# Editing a nanobody against a PadR domain protein

The starting design is a nanobody modelled with all three binding loops (CDRs) against its target, the transcription regulator PadR N-terminal domain-containing protein from Oscillibacter. All structures and binding effects here are computed, not measured.

Target: MARQPLKSLTESMFYVLLALWRQERCGTEIAAYVRQLTEGRVALGPGTLYAILGKFQEEELIRETWSQGRMRVYRITENGRALFRREMENMRRCVGDGQREMREEEEV

Starting nanobody: QVQLQESGGGLVQPGGSLRLSCAASGFTFNNYIMNWVRQAPGEGREWVSSILRYTGVAYYADSVKGRFTIARDNVKNTLYLLMDSLKSDDTAVYYCARGVGYPPGDIENYDSWGQGTQVTVSS

A model of the two together, with the target as the first chain:
């Protein structure tokens, strides 16, 4: 039985990868970044964040680059960047399709 | 545009104190590790101190531990270095730098630098 690799991102997963796009961050920094960026709309509880980070490491989308005590620092990999870019393009297409249909309804 | 502007340097006697400031603009200050680096005449750059984003955990070079205090004000977008018990060995140009990686003291991770402020410790 082949296990299905991760092919798309939940909203929380999207923001975790975005938090690592330009900078290495530890888990608490990722949560703080996402909360600040989204003005609280996306809240990453410790359990959810820990599960996402574990899955992303398993899928080789991120890797741990440094640690001190309980603090573990992560970096996005080229695989993680590729997945994020694909997801961005998919979202762009969905937004465009949706906007087109919504505008056509208004014209009728 | 990222801008970092140091101030507060000057001439001080051994045992004296100074407070350096670094005004930051053009970026979301709270998202970055902020750092102090110094360079004495004829020497390479020496990491002095770093302060983490969000948590404010501070790190110091052994040469300044117990004498220097790094602080950040995320409302005013300002980084500080409080220097006490100054010694002639502390004479240098002090630079404010923005960090993007770990470990915090690795100056290769600094992507923006101020122009520096001179600190001179002599009798």
């Amino acid at each position: 039985m082949a296990r299905q690799p991760l092919k798309s991102l939940t909203e929380s997963m999207f923001y975790v990868l975005l938090a690592l796009w330009r900078q290495e961050r530890c888990g608490t920094e990722i949560a703080a970044y996402v909360r600040q960026l989204t003005e609280g709309r996306v809240a990453l509880g410790p359990g959810t964040l820990y599960a996402i980070l574990g899955k992303f490491q398993e899928e080789e989308l991120i890797r741990e680059t440094w640690s001190q005590g309980r603090m573990r620092v992560y970096r996005i990999t080229e695989n993680g960047r590729a997945l994020f870019r694909r997801e961005m393009e998919n979202m762009r297409r969905c937004v465009g399709d949706g906007q087109r249909e919504m505008r056509e309804e208004e014209e009728v | 545009q990222v801008q970092l502007q140091e101030s507060g340097g000057g001439l001080v006697q051994p045992g004296g104190s100074l407070r350096l400031s670094c005004a930051a603009s053009g970026f979301t200050f709270n998202n970055y590790i902020m750092n102090w680096v110094r360079q004495a005449p004829g020497e390479g750059r020496e990491w002095v101190s770093s302060i983490l984003r969000y948590t404010g955990v501070a790190y110091y070079a052994d040469s300044v531990k117990g004498r220097f205090t790094i602080a950040r004000d995320n409302v005013k977008n300002t980084l500080y270095l409080l220097m006490d018990s100054l010694k002639s060995d502390d004479t240098a140009v002090y630079y404010c730098a923005r960090g993007v990686g770990y470990p915090p003291g690795d100056i290769e991770n600094y992507d923006s630098w101020g122009q520096g402020t001179q600190v001179t410790v002599s009798s």

Numbering is sequential along each chain. In CDR1, Asn30 and Asn31 hydrogen-bond to target Gln36, and Tyr32 meets target Arg22 and Gln23. In CDR2, Arg53 forms a salt bridge with target Glu29, and Tyr54 lies along the helix carrying it. In CDR3, Tyr102 and Pro103 rest against target Trp66, on a strand.

Each candidate is made from, and compared with, the incumbent: the best design so far. Edits carry forward only when a candidate replaces it.

## The three loops

Does Arg53→Asn + Gly101→His weaken the predicted interaction?

Result: Yes, it does. Asparagine cannot keep Arg53's salt bridge to target Glu29, but without a reliable pose the histidine's share is unknown.

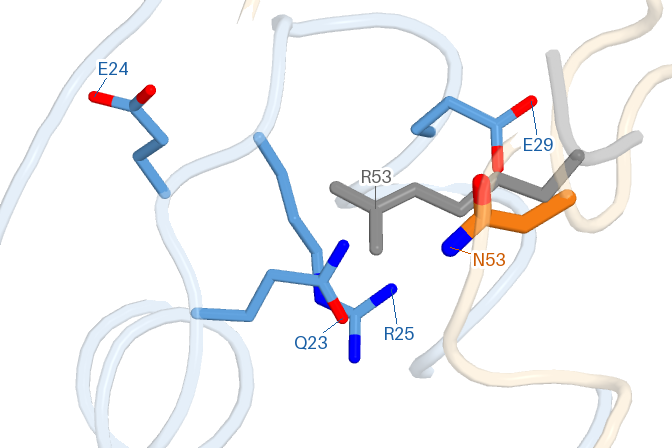
Arg53→Asn (old side chain gray, new orange) with target Gln23, Glu24, Arg25 and Glu29 (blue). These views use one predicted model apiece and draw its polar contacts as dashes; the text follows the consensus of the predictions, so the two can differ.

Would Asn30→Tyr + Tyr59→Arg + Tyr102→His be predicted to bind less well than the incumbent?

Result: Yes, less well. Tyr102 hydrogen-bonds to target Glu29 and covers target Trp66 and Val73. A smaller ring may not manage both, though the pose is uncertain and no edit is isolated.

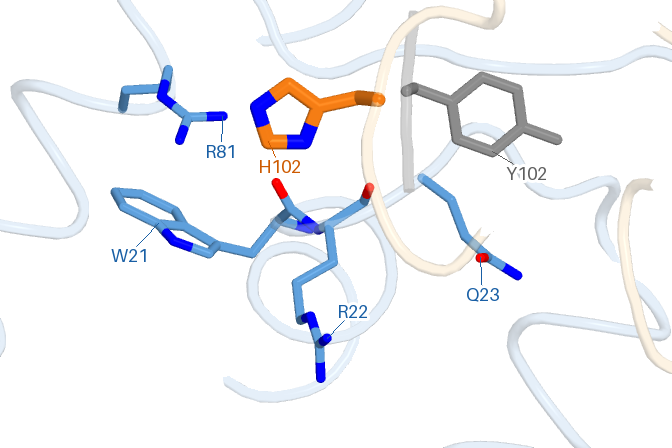
Tyr102→His, old binder overlaid on the new pose, with target Trp21, Arg22, Gln23 and Arg81.

Quick check on Asn31→Val: predicted gain, loss, or wash?

Result: Loss. Valine's side chain cannot hydrogen-bond to target Gln36 and may suit these polar surroundings poorly. No dependable pose confirms this.

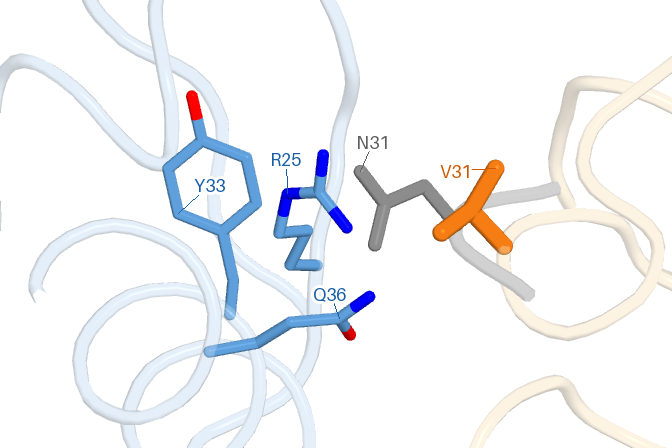
Asn31→Val with target Arg25, Tyr33 and Gln36.

Might Phe29→Val + Asn31→Asp + Val100→Ser be expected to bind more poorly?

Result: No; predicted binding is similar, and the incumbent stays. Phe29 and Val100 have little target contact to lose, and the aspartate's placement is unresolved.

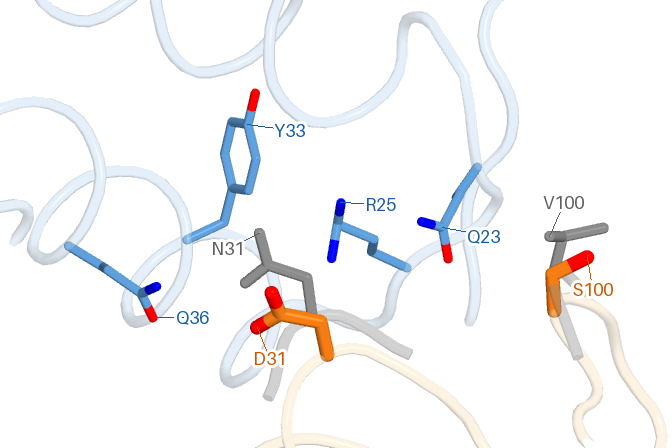
Asn31→Asp + Val100→Ser with target Gln23, Arg25, Tyr33 and Gln36.

Does Asn31→Asp + Val57→Ile + Val100→Leu weaken the modelled interaction?

Result: No, it tightens, and this becomes the incumbent. Position 31 trades its hydrogen bond to target Gln36 for a salt bridge with target Arg25 and packing against target Tyr33. Ile57 has no consistent contact, and Leu100 only grazes target Gln23. Charge pairing may help, but the previous candidate also has Asp31, so the accompanying edits evidently matter.

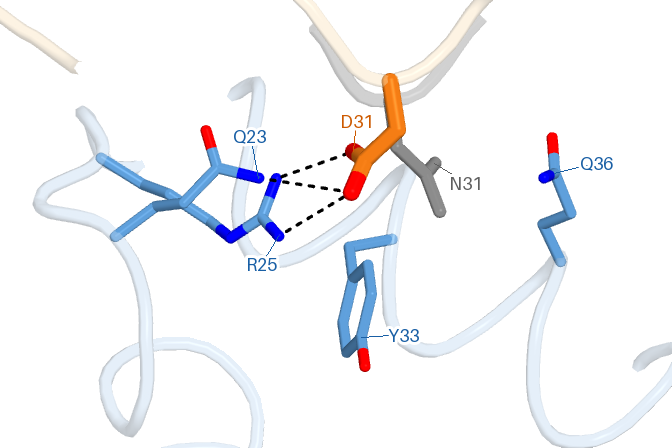
Asn31→Asp with target Gln23, Arg25, Tyr33 and Gln36.

## CDR2 and its neighbors

Would Arg53→Pro be predicted to bind less well than the incumbent?

Result: Yes, less well. The new pose is unclear, but proline cannot supply arginine's salt bridge to target Glu29 or its hydrogen bonds to target Gln23 and the Glu24 backbone.

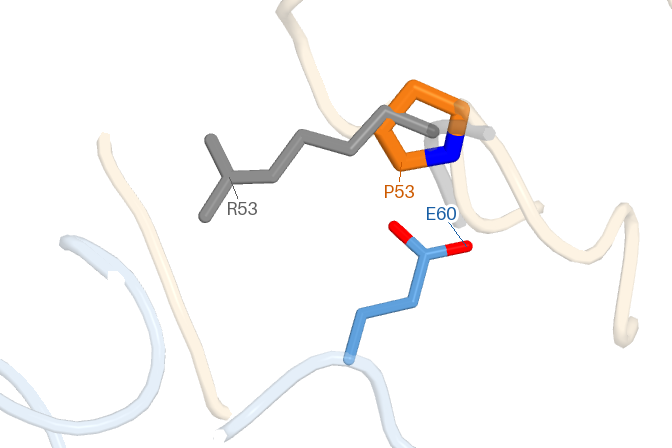
Arg53→Pro, old binder overlaid on the new pose, with target Glu60.

Quick check on Tyr32→Ile + Arg53→Ala + Pro104→Thr: predicted gain, loss, or wash?

Result: A large loss. Arg53's polar network goes, as does the proline ring against target Trp66, while Tyr32 has only marginal contact to lose. No trustworthy pose emerges, and the effects cannot be separated.

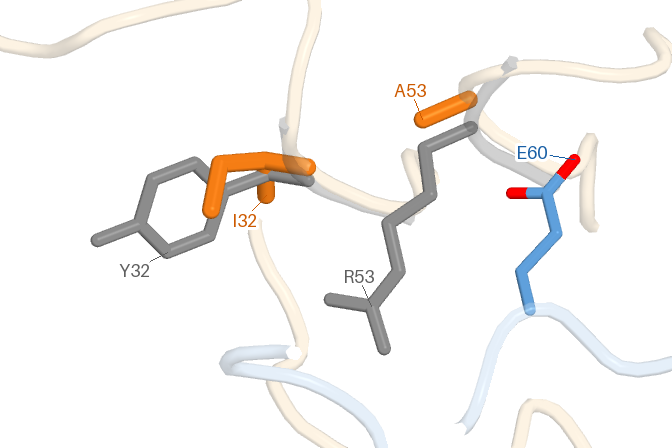
Tyr32→Ile + Arg53→Ala, old binder overlaid on the new pose, with target Glu60.

Might Asp31→Trp + Pro104→Val be expected to bind more poorly?

Result: Yes, much poorer binding is expected. Tryptophan forfeits the salt bridge to target Arg25 and may be too bulky, while valine may disturb packing on target Trp66. Neither can be placed confidently.

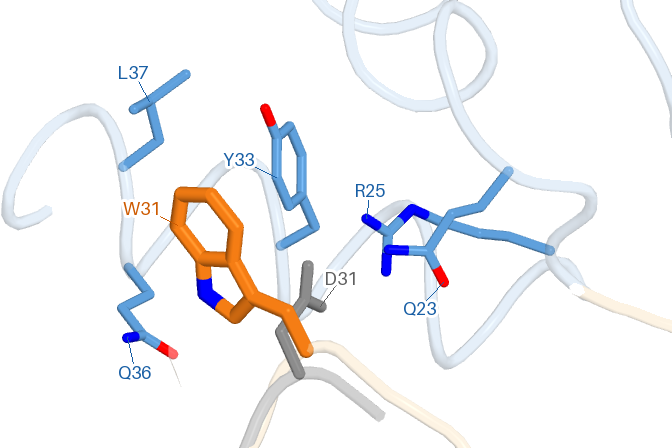
Asp31→Trp with target Gln23, Arg25, Tyr33, Gln36 and Leu37.

Does Gly56→Asp weaken the predicted interaction?

Result: Yes, it weakens it. Neither residue consistently touches the target. Elsewhere, Tyr54 gains packing on target Tyr33 while Asp31 loses it, and Tyr102 stops packing against target Glu29. Glycine's flexibility may permit a loop shape that aspartate resists.

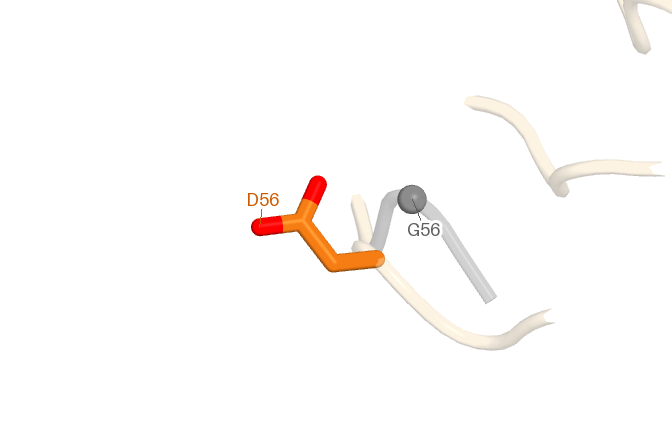
Gly56→Asp, with no target residue close enough to draw.

Would Leu52→Pro + Tyr54→Asp be predicted to bind less well than the incumbent?

Result: Yes, far less well. Tyr54's ring against target Ala32 gives way to a charge that target Glu29 might repel. Leu52 only brushes target Met71, but proline could distort the loop. The pose is too uncertain to tell.

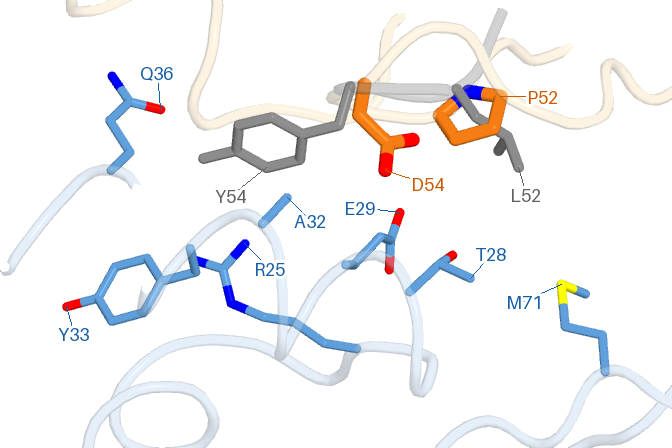
Leu52→Pro + Tyr54→Asp with target residues including Glu29, Ala32, Tyr33 and Met71.

## Around the target's loop and helix

Quick check on Asp31→Ser + Tyr32→Phe + Tyr54→Phe: predicted gain, loss, or wash?

Result: A large loss. Both rings survive, but their hydroxyls disappear along with the charge that pairs with target Arg25. With no settled pose, the cause stays open.

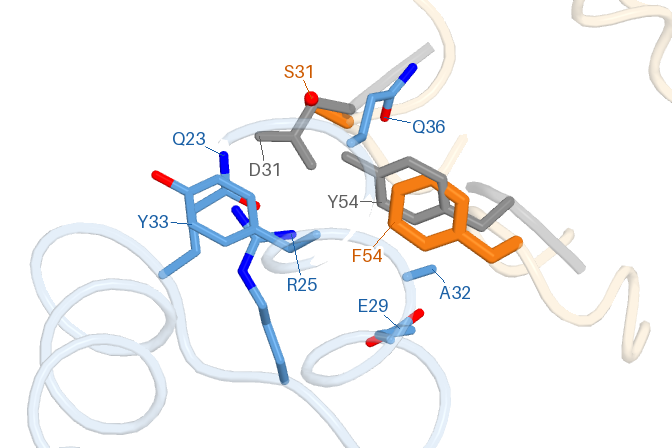
Asp31→Ser + Tyr54→Phe with target residues including Arg25, Glu29, Ala32 and Tyr33.

Might Asp31→Thr + Leu100→Ile be expected to bind more poorly?

Result: No; it is predicted to bind better and becomes the incumbent. Thr31 gives up the salt bridge, stays against target Tyr33 and adds a backbone hydrogen bond to target Gln23. Ile100 packs against that glutamine, which leucine only skims, and bonds backbone to backbone with target Glu24.

Tyr32 also settles onto target Gln23, Tyr102 shifts its packing from target Glu29 to Glu24, and binder Arg98 nears the like-charged target Arg22. Both new side chains are beta-branched and may steady the backbone for hydrogen bonding, but neither earns sole credit.

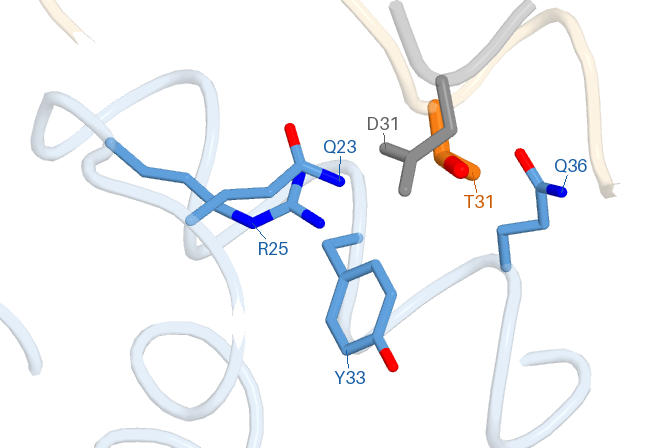
Asp31→Thr with target Gln23, Arg25, Tyr33 and Gln36.

Does Gly56→Asp weaken this incumbent's predicted interaction?

Result: Yes, greatly. Position 56 again makes no stable contact, yet Thr31 and Tyr32 lose their hold on target Gln23, and Thr31 leaves target Tyr33. New packing of Tyr59 on target Met71 and Pro104 on target Trp66 apparently cannot compensate.

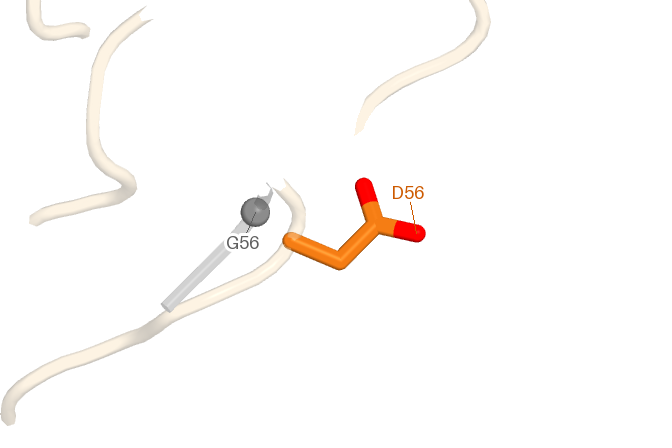
Gly56→Asp, old binder overlaid on the new pose, with no target residue close enough to draw.

Would Thr31→Asn be predicted to bind less well than the incumbent?

Result: Yes, less well. Asparagine keeps threonine's contacts and adds a hydrogen bond to target Gln36, while Arg53 gains packing against target Arg25. The contacts do not explain the loss.

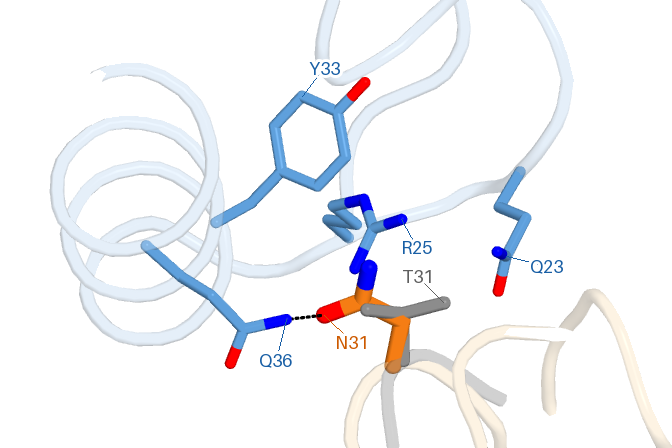
Thr31→Asn with target Gln23, Arg25, Tyr33 and Gln36.

## Around target Glu29 and Trp66

Quick check on Arg53→Ile + Pro104→Ile: predicted gain, loss, or wash?

Result: A large loss. Isoleucine cannot reproduce Arg53's hydrogen bonds to target Gln23 and Glu24, and may fit poorly. Pro104 scarcely reaches target Trp66 here but may shape CDR3. The pose is unresolved, and either edit could be responsible.

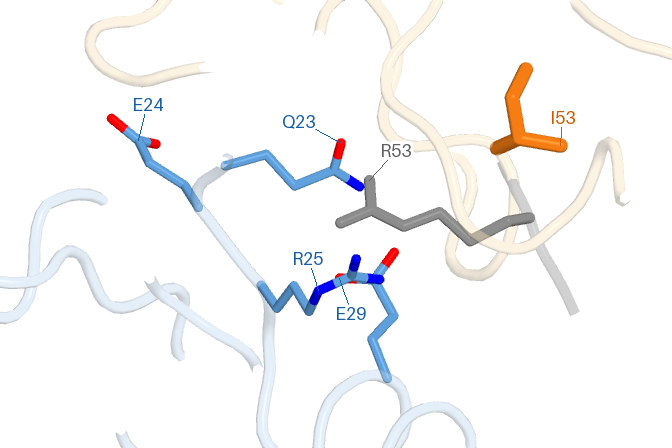
Arg53→Ile with target Gln23, Glu24, Arg25 and Glu29.

Might Arg53→Pro, made on this incumbent, be expected to bind more poorly?

Result: No; better binding is predicted, and it becomes the incumbent. Proline keeps the packing on target Glu29, sheds arginine's hydrogen bonds and removes a positive charge near target Arg25.

The same edit loses on an earlier incumbent that differs only at positions 31 and 100. There Arg53 has a salt bridge to target Glu29, and here it has none. With new backbone bonds holding the target's loop, arginine's repulsion may now outweigh its benefits.

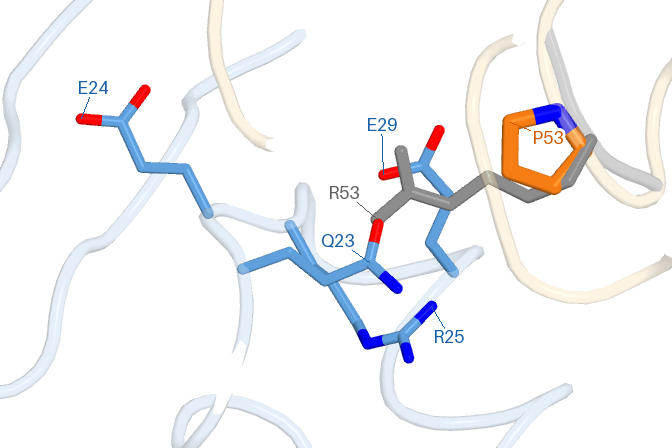
Arg53→Pro with target Gln23, Glu24, Arg25 and Glu29.

Does Ile100→Phe + Gly101→Asn + Tyr102→Ala weaken the predicted interaction?

Result: Yes, severely. Alanine lacks the ring that covers target Trp66 and Val73 and the hydroxyl that reaches target Glu29. Larger residues at 100 and 101 may also crowd target Gln23 and Glu24. No reliable pose distinguishes these explanations.

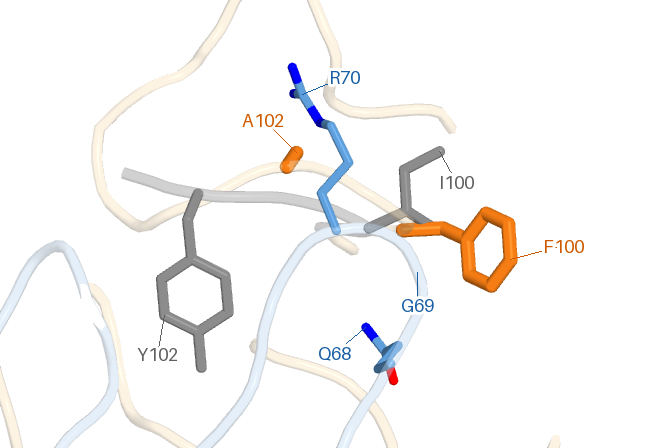
Ile100→Phe + Tyr102→Ala, old binder overlaid on the new pose, with target Gln68, Gly69 and Arg70.

## The whole interface

The best design carries Asn31→Thr + Arg53→Pro + Val57→Ile + Val100→Ile. It is predicted to bind far better than the start, with moderate confidence in its modelled interface.

Final nanobody: QVQLQESGGGLVQPGGSLRLSCAASGFTFNTYIMNWVRQAPGEGREWVSSILPYTGIAYYADSVKGRFTIARDNVKNTLYLLMDSLKSDDTAVYYCARGIGYPPGDIENYDSWGQGTQVTVSS

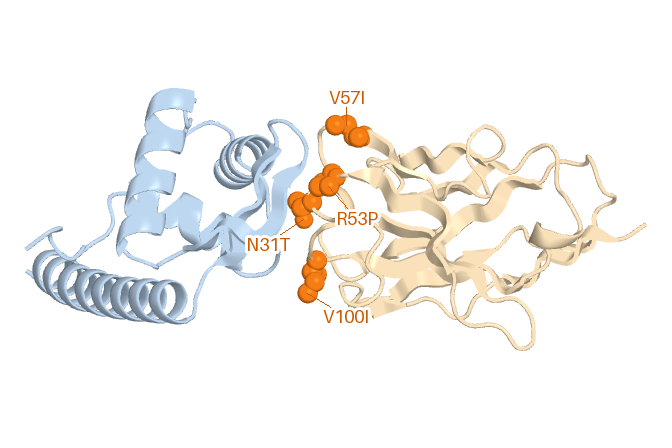
The final complex, target pale blue and binder pale orange, with side chains that differ from the start as orange spheres.

The predictions favor a binder that holds the target's Gln23–Arg25 loop through backbone hydrogen bonds, with small, polar threonine at 31 and branched, hydrophobic isoleucine at 100. With that pair present, compact proline at 53 outperforms arginine against target Glu29.

Rings supply much of the remaining modelled contact: Tyr54 lies on target Glu29, Ala32 and Tyr33, Tyr102 spans target Glu24, Glu29, Trp66 and Val73, and Pro103 meets target Trp66. Polar Asn30 and Tyr59 hydrogen-bond to target Gln36 and Gln68, respectively. None of these is tested alone, nor is Ile57.

The predictions disfavor aspartate in place of Gly56, and valine or asparagine at 31. Replacing Tyr32, Tyr54, Tyr102 or Pro104 also accompanies predicted losses, always among other edits, so keeping them is the cautious choice.